# Shaping a minibinder for RpfG

A tyrosine beside a proline in a loop is the landmark of this site on RpfG, a bacterial response regulator and cyclic di-GMP phosphodiesterase. The binder is a 73-residue miniprotein. All structures and changes in binding described here come from computation, not measurement.

Target sequence: MLAVYSRGPARLSAEEEEFLGALATQGAIAIDNSRLFGELERAKEELEEAYDLTLWGWAKAVELRDQETAGHTQRVTDLTLSLARTLGIPENDLVHVRRGAILHDVGKLGVPDAVLLKPGKLTEEEWAEMKKHPVLAYEWLSRIPFLQRALAIPYAHHEKWDGSGYPRGLKGPEIPLEARIFAVVDVYDALDSDRPYRKAWPRERVLEHVREQAGRHFDPEVAAAFLELLAQGSDPGTVPG

Starting binder: EVRTVKVEDSPDKLTLKIKGYKKDAIYKATYKGKVVEFPFDYDPDDEQSDGYGMNTVRFLEKKLGKPVEIEVE

Predicted complex (target, then binder):
């Protein structure tokens, strides 16, 4: 704010008027820039929300074709984010973890119906086709700029800590942390859910399975953190005897 | 090799009861004159087996015309 005071019938000089006009112009530009940045930030947020809704649509299309249990992807995504926070993944990175979890099986759209929907155990050749879905997901999603940081789970969610997984056979810390997290959560949800061919396991049996697989299927540190996270979710109002 | 399953009919579904799980077995169910053979090899230690378990249930539902559950005794 510039204020100029004059006593009596003095007039502003041409230089004073020119200076005041320049300051007013600079102030107007600064106000306009601040407003434009706010509008840009809001537009960016709306666009990202629209992208995320679109990704959920893709995940739903896979879920419907794969005949998967409804709500699996949402539950696994939510639990993956909770465990990721516990393991120190920065808040700014969680949007990419979420997108990866949502899209983990999108590559199944490239698997033939005769393999994907086969009522029975796959042959070695059919299994080789099924194992392509992480590679297909990586190849397709890597072409989308806003998904570049979300590829770890789609590509690596079938890698196993002991190196016996696929598609690359990554071992131990070679597996991205978010994929190690997802692996534990995915198995937990599958075993904790009723299926028309198998009842959900009792919770203690699921927890024992997670412990048994630590160091084999699962990263031991991730498995331990997951078990601790679930224990914190127990109701402390039910006092242990 | 082909193992007959007991079919329990309820208002909402058929329950196919497999007695004694056996790997790589073929099962046979009979319901109202329909005969269907199907593989069922669910291994709780094989994460890939869950995928085709659901496919098997959907296949049976199409063949038998009613919702299906499989129960291993």
């Amino acid at each position: 704010m510039l204020a100029v005071y004059s006593r009596g019938p003095a007039r502003l000089s041409a230089e004073e008027e020119e200076f005041l006009g320049a300051l007013a112009t600079q102030g107007a530009i600064a106000i306009d820039n601040s407003r434009l940045f706010g509008e840009l930030e809001r537009a960016k947020e709306e666009l990202e929300e629209a992208y995320d809704l679109t990704l959920w649509g893709w995940a739903k299309a896979v879920e419907l074709r794969d005949q998967e249990t409804a709500g699996h992807t949402q539950r696994v995504t939510d639990l993956t984010l909770s465990l990721a926070r516990t393991l120190g993944i920065p808040e700014n990175d969680l949007v990419h973890v979420r997108r990866g979890a949502i899209l983990h099986d999108v590559g199944k759209l490239g698997v033939p119906d005769a393999v994907l929907l086969k009522p029975g155990k796959l042959t070695e050749e059919e299994w080789a086709e099924m194992k392509k879905h992480p590679v297909l997901a990586y190849e397709w999603l890597s072409r989308i700029p806003f998904l570049q940081r979300a590829l770890a789970i789609p590509y690596a969610h079938h890698e196993k800590w002991d190196g016996s997984g696929y598609p690359r056979g990554l071992k131990g810390p070679e597996i991205p942390l978010e994929a190690r997290i997802f692996a534990v959560v995915d198995v937990y949800d599958a075993l904790d859910s009723d299926r028309p061919y198998r009842k959900a396991w009792p919770r203690e049996r699921v927890l024992e399975h997670v412990r048994e697989q630590a160091g084999r299927h699962f990263d031991p540190e991730v498995a331990a953190a997951f078990l601790e996270l679930l224990a914190q979710g127990s109701d402390p109002g039910t006092v242990p005897g | 090799e082909v193992r007959t399953v007991k079919v329990e009919d309820s208002p909402d579904k058929l329950t196919l009861k497999i007695k004694g799980y056996k790997k790589d077995a073929i099962y046979k169910a009979t319901y109202k004159g329909k005969v269907v053979e199907f593989p069922f090899d669910y291994d709780p230690d094989d994460e890939q087996s869950d995928g085709y378990g659901m496919n098997t249930v959907r296949f049976l539902e199409k063949k038998l015309g009613k919702p299906v559950e499989i129960e291993v005794e």

The landmark is target Y197, next to P196. The site also includes a target loop spanning K118 to L122 and nearby helical residues such as W127. The binder meets it with its first helix, a loop and its last strand. Each round makes replacements in the best binder so far, called the parent sequence, and is judged against it.

## Round 1

Problem: Is D41E+I70V predicted to make the binder–target association less stable?

Solution: No, predicted stability is about the same, and the parent sequence stays. Binder loop position 41 only grazes target K121 with either acid. Strand position 70 keeps its backbone hydrogen bond to target P196 and its contact with Y197, so valine seems an adequate substitute. Hydrogen bonds from binder Y42 to target R198 and from the binder's D50 backbone to Y197 disappear without evident net cost.

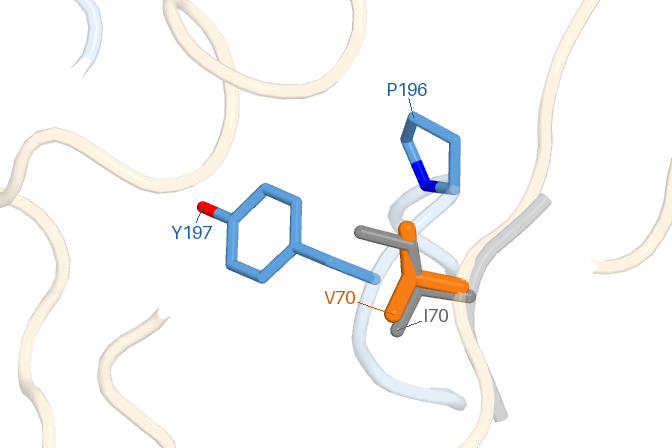
I70V beside target P196 and Y197, with the old side chain gray, the new one orange and target residues blue. In every panel, a dashed line is a polar contact in that particular model; the discussion ignores those that don't recur across predictions.

## Round 2

Problem: Is predicted binding to the target enhanced by the Y52W variant?

Solution: No, it is essentially unaltered, and the replacement is not kept. On the binder helix, both rings lie against target G120 and K121. The larger ring finds no new partner here, which may explain the tie.

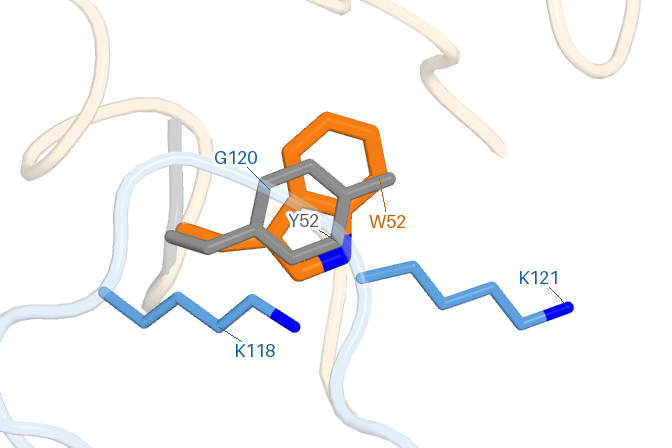
Y52W with target K118, G120 and K121.

## Round 3

Problem: In your opinion, does F40S push the binder's predicted affinity up or down?

Solution: Down, by a long way, so the parent sequence stands. Binder F40 reaches from its loop to target Y197, whereas serine makes no lasting contact. A small polar group probably cannot replace the nonpolar surface that phenylalanine offers the tyrosine.

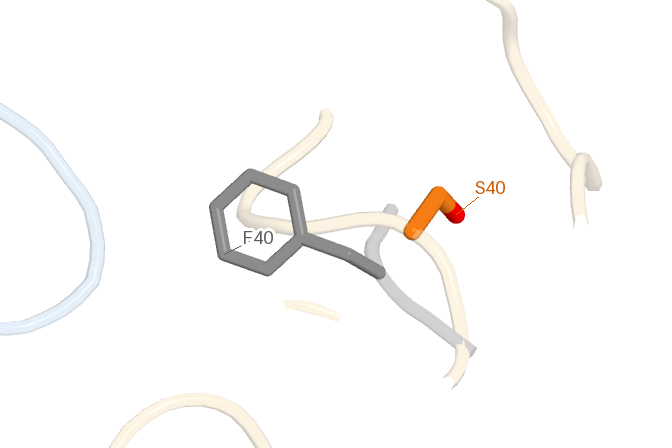
F40S, with the old binder laid onto the new pose and no target residue close enough to draw.

## Round 4

Problem: Is M54S+N55V+E69V expected to make the association less stable?

Solution: Yes, much less stable in the prediction, and the variant is dropped. In the parent sequence, helix residue M54 covers target P196 and Y197, its neighbor N55 hydrogen-bonds to the target backbone from L116 to K118, and strand residue E69 touches P196. The variant cannot be placed reliably, so its contacts are unknown and no single replacement can be blamed.

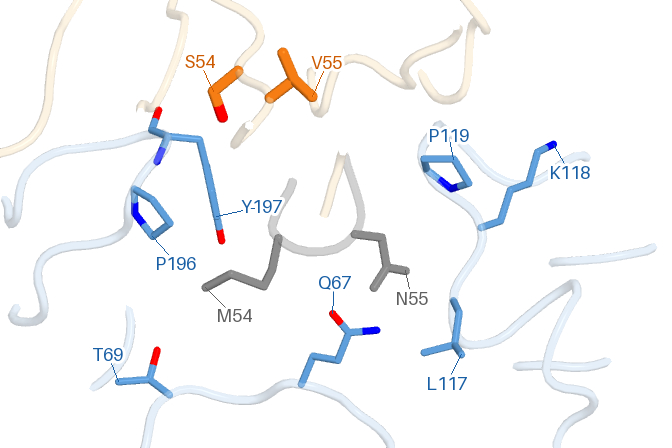
N55V and M54S laid onto the earlier design's pose, near target Q67, L117, K118, P119, P196 and Y197.

## Round 5

Problem: Does the G53A variant enhance predicted binding?

Solution: Yes, it is enhanced, and this variant becomes the parent sequence. Glycine in the binder helix scarcely reaches target Y197, while alanine rests against it. The added methyl group plausibly fills a small gap, and alanine also favors a helix more than glycine does.

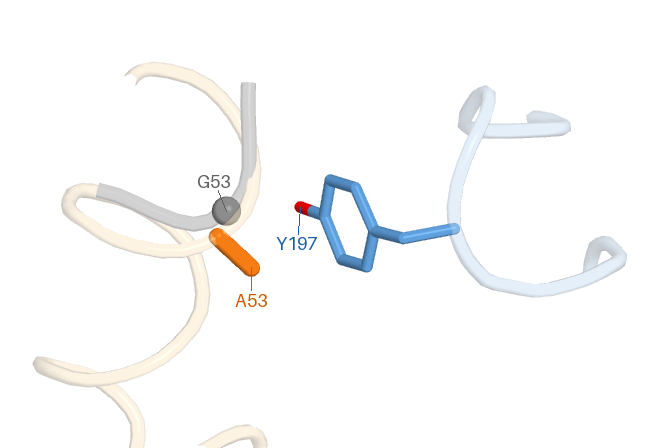
G53A beside target Y197.

## Round 6

Problem: Which way would you expect K23R+T56F+I70H to move predicted affinity?

Solution: Sharply down, and none of these replacements is kept. Binder loop position 23 leaves the vicinity of the like-charged target K121, helix residue F56 makes fuller contact with target P119 than threonine does, and H70 hydrogen-bonds to the target backbone from P196 to K199. However, the backbone-to-backbone bond between position 70 and P196 is gone, as are the contacts of binder P39 with target G120 and binder E69 with P196. The new contacts may come at the price of a poorer overall fit.

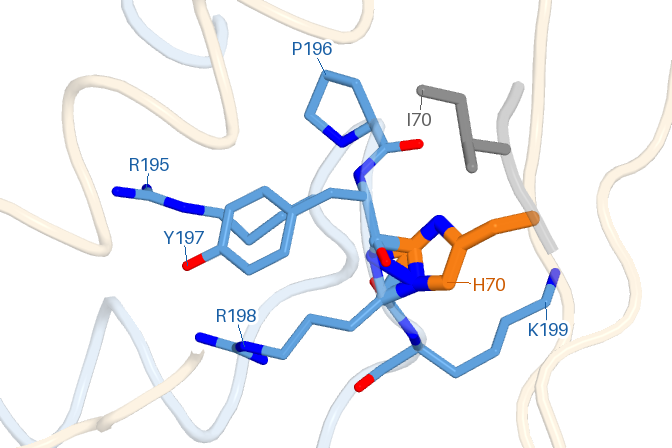
I70H among target R195, P196, Y197, R198 and K199.

## Round 7

Problem: Does F40L+Q48D make the modelled association less stable?

Solution: Yes, it becomes less stable, so the parent sequence is unchanged. Binder L40 only brushes target Y197, while helix position 48 still touches target W127. A new hydrogen bond from binder E47 to target H217 does not compensate. Weaker coverage of Y197 would agree with F40S, although Q48D may contribute.

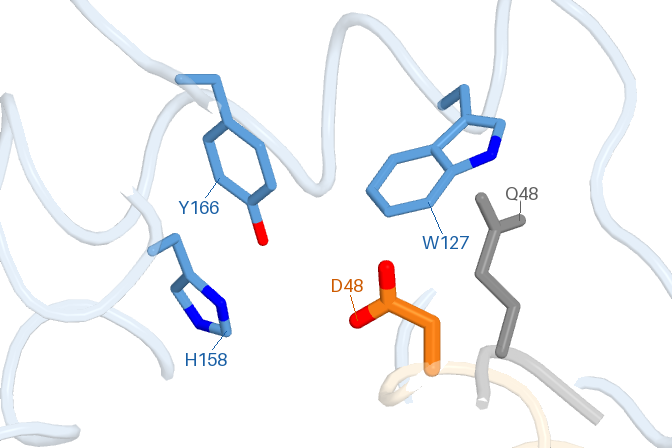
Q48D with target W127, H158 and Y166.

## Round 8

Problem: Is predicted binding enhanced by the Q48V+D50W variant?

Solution: No, it is greatly diminished, and the variant is set aside. In the parent helix, Q48 touches target W127, and D50 hydrogen-bonds to target Y197 and forms a salt bridge with R198. No dependable binding arrangement emerges for the variant. Exchanging a small acid for a bulky ring could remove polar anchors and cause crowding, but the replacements are not tested separately.

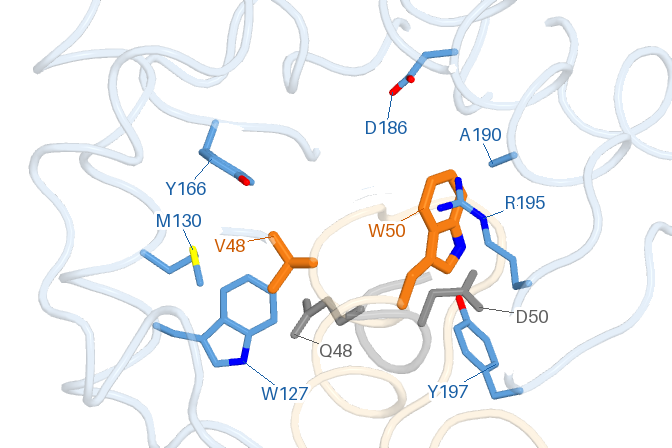
D50W and Q48V near target W127, M130, Y166, R195 and Y197.

## Round 9

Problem: What is your view: does G51F+Y52W+E69T push predicted affinity up or down?

Solution: Up, and all three replacements enter the parent sequence. Binder G51 has no consistent partner, but F51 reaches from the helix to target K108, W127 and M130. Binder positions 52 and 69 keep their earlier partners. Elsewhere, binder E47 meets W127, N55 bonds to target Q67, and K23 no longer sits near target K121, though some contacts are lost. Y52W alone is neutral in round 2, so the new nonpolar packing of F51 is an appealing explanation, but its effect is not isolated.

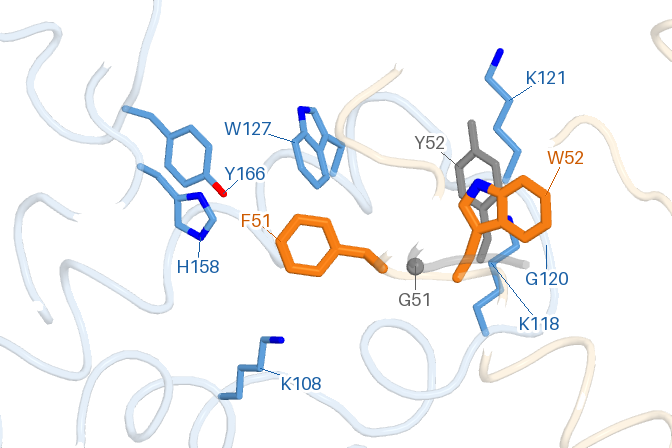
Y52W and G51F with target K108, K118, G120, K121 and W127.

## Round 10

Problem: Is N55G+E61T predicted to make the association less stable?

Solution: No, the modelled association becomes more stable, and both replacements are carried forward. Binder N55 hydrogen-bonds to target Q67 and the backbone of L116 and K118, whereas glycine only skims the stretch from L116 to P119. Farther along the helix, T61 touches and hydrogen-bonds to Q67, where glutamate has no regular partner. Binder P39 also gains contact with target P119 and G120. Removing the asparagine side chain may let the binder settle differently, though neither replacement can take sole credit.

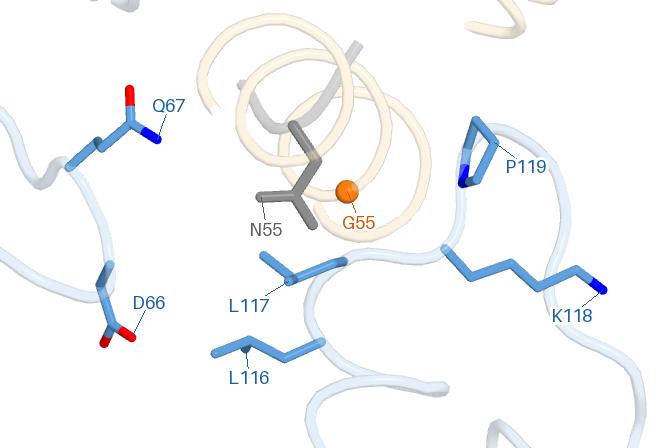
N55G with target D66, Q67, L116, L117, K118 and P119.

## Round 11

Problem: Does the W52L variant enhance predicted binding to the target?

Solution: No, it is diminished, and tryptophan stays. Binder W52 spans target G120, K121 and L122. Leucine misses G120, and binder D41 loses its contact with K121. Since tyrosine and tryptophan tie earlier, a flat aromatic face may be what suits this target loop.

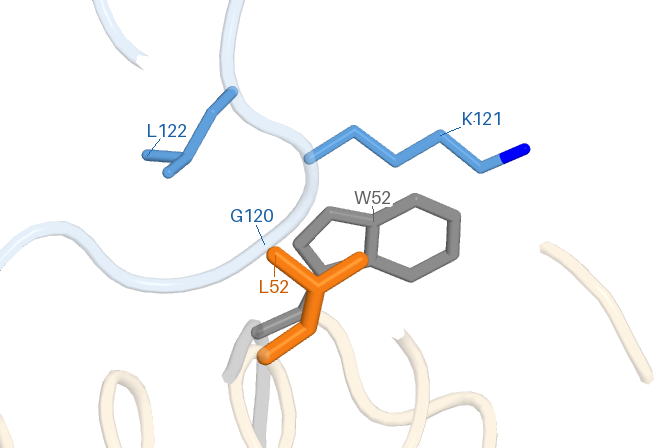
W52L beside target G120, K121 and L122.

## Round 12

Problem: Would you say M54I raises or lowers predicted affinity?

Solution: It lowers it, so methionine is retained. Binder M54 touches target Q67, P196 and Y197, while isoleucine reaches only the latter two. New contacts from binder T56 to target P119 and binder V57 to Y197 do not make up the difference. Methionine's long, flexible chain probably bridges this space better than a branched one.

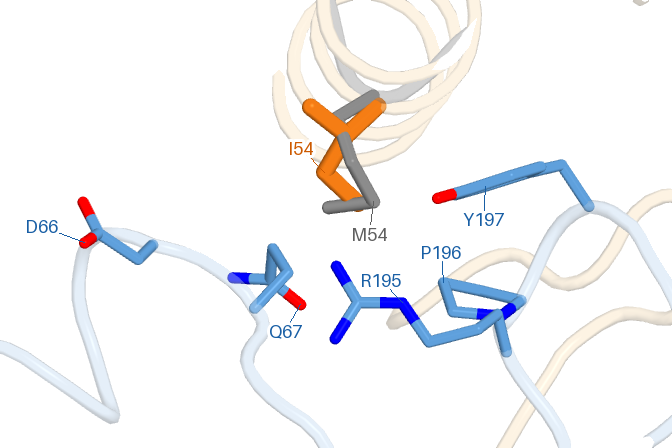
M54I among target D66, Q67, R195, P196 and Y197.

## Round 13

Problem: Does T56W+I70D make the predicted association less stable?

Solution: Yes, far less stable, and the parent sequence holds. Binder T56 hydrogen-bonds to the backbone of target G120, and I70 pairs its backbone with target P196. The variant has no trustworthy placement, so the cause is uncertain. Tryptophan lacks threonine's hydroxyl and needs much more room, while aspartate is poorly suited to a strand.

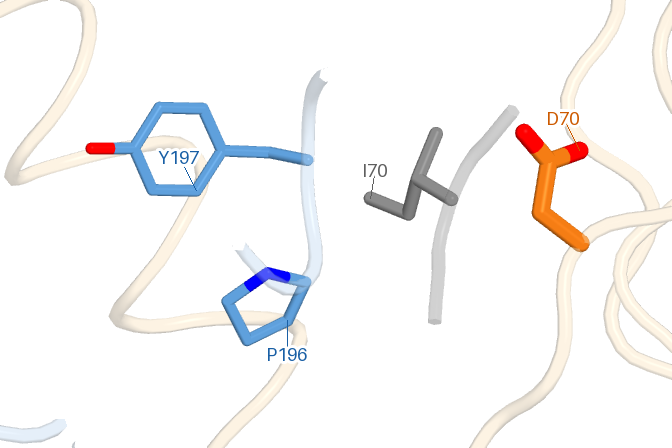
I70D laid onto the earlier design's pose, beside target P196 and Y197.

## Round 14

Problem: Is predicted binding enhanced by P44V+E47D+F51L?

Solution: No, it is strongly diminished, and the variant is discarded. Binder loop residue V44 gains contact with target W201, helix residue D47 keeps the salt bridge to K160, and L51 still touches W127 and M130. Binder D41 loses target K121, but the contacts hardly explain so large a drop. Leucine may fill the space less well than phenylalanine, or losing proline may loosen the binder loop.

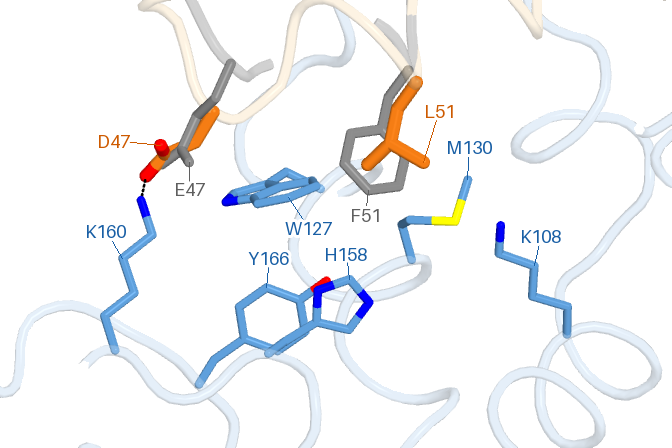
F51L and E47D with target K108, W127, M130, H158, K160 and Y166.

## Round 15

Problem: In your judgment, does D50S+F59V send predicted affinity up or down?

Solution: Steeply down, leaving the parent sequence in place. Binder S50 still touches target Y197 but lacks aspartate's hydrogen bond to it. Helix residue V59 still meets target P119, with a smaller side chain. Binder E47 also loses its salt bridge to target K160, gaining contacts with W127 and H158 instead. Either replacement, or both, could be responsible.

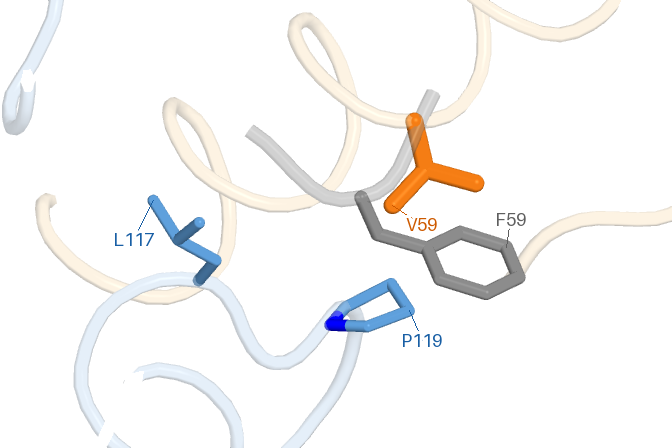
F59V beside target L117 and P119.

## Round 16

Problem: Is F59M expected to make the association less stable?

Solution: Yes, predicted stability falls, and phenylalanine stays. Both side chains touch target P119, but with methionine, binder P39 loses its contacts with P119 and G120. Aromatic rings stack well against proline, which may explain this result and is consistent with the F59V variant.

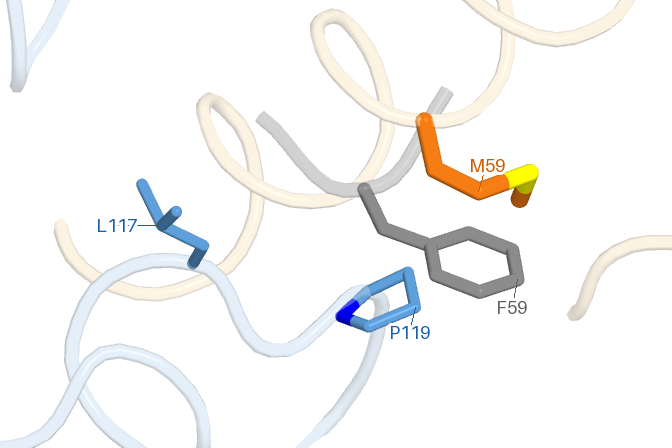
F59M beside target L117 and P119.

## The resulting binder

The best design is the round 10 variant, which carries G51F+Y52W+G53A+N55G+E61T+E69T. It is predicted to bind far better than the starting binder, and its interface is modelled with confidence.

Final binder: EVRTVKVEDSPDKLTLKIKGYKKDAIYKATYKGKVVEFPFDYDPDDEQSDFWAMGTVRFLTKKLGKPVTIEVE

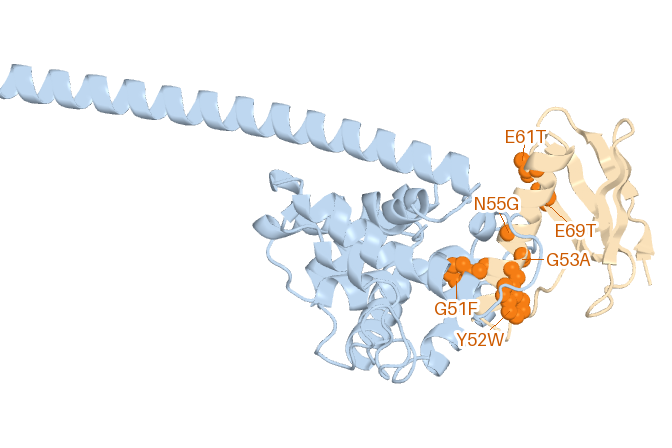
The final complex, with the target pale blue, the binder pale orange and side chains that differ from the start shown as orange spheres.

## What this target wants

The predictions favor close packing around target Y197 and P196, with an aromatic ring at binder position 40, alanine at 53 and flexible methionine at 54. Binder D50 adds a hydrogen bond to Y197, and position 70 pairs its backbone with P196, apparently tolerating either isoleucine or valine.

Along the target loop from P119 to L122, they favor aromatic side chains at binder positions 52 and 59. Phenylalanine at 51, facing target W127 and M130, and the pairing of glycine at 55 with threonine at 61, which bonds to target Q67, are also favored, though only as parts of combined replacements.

The predictions argue against exchanging the rings at 40, 52 and 59 for the nonaromatic side chains tried, and against isoleucine at 54. With less certainty, because other replacements accompany them, they disfavor losing D50 or F51, bulky rings at 56, and histidine or aspartate at 70. Throughout, a snug overall fit appears to matter more than any added hydrogen bond.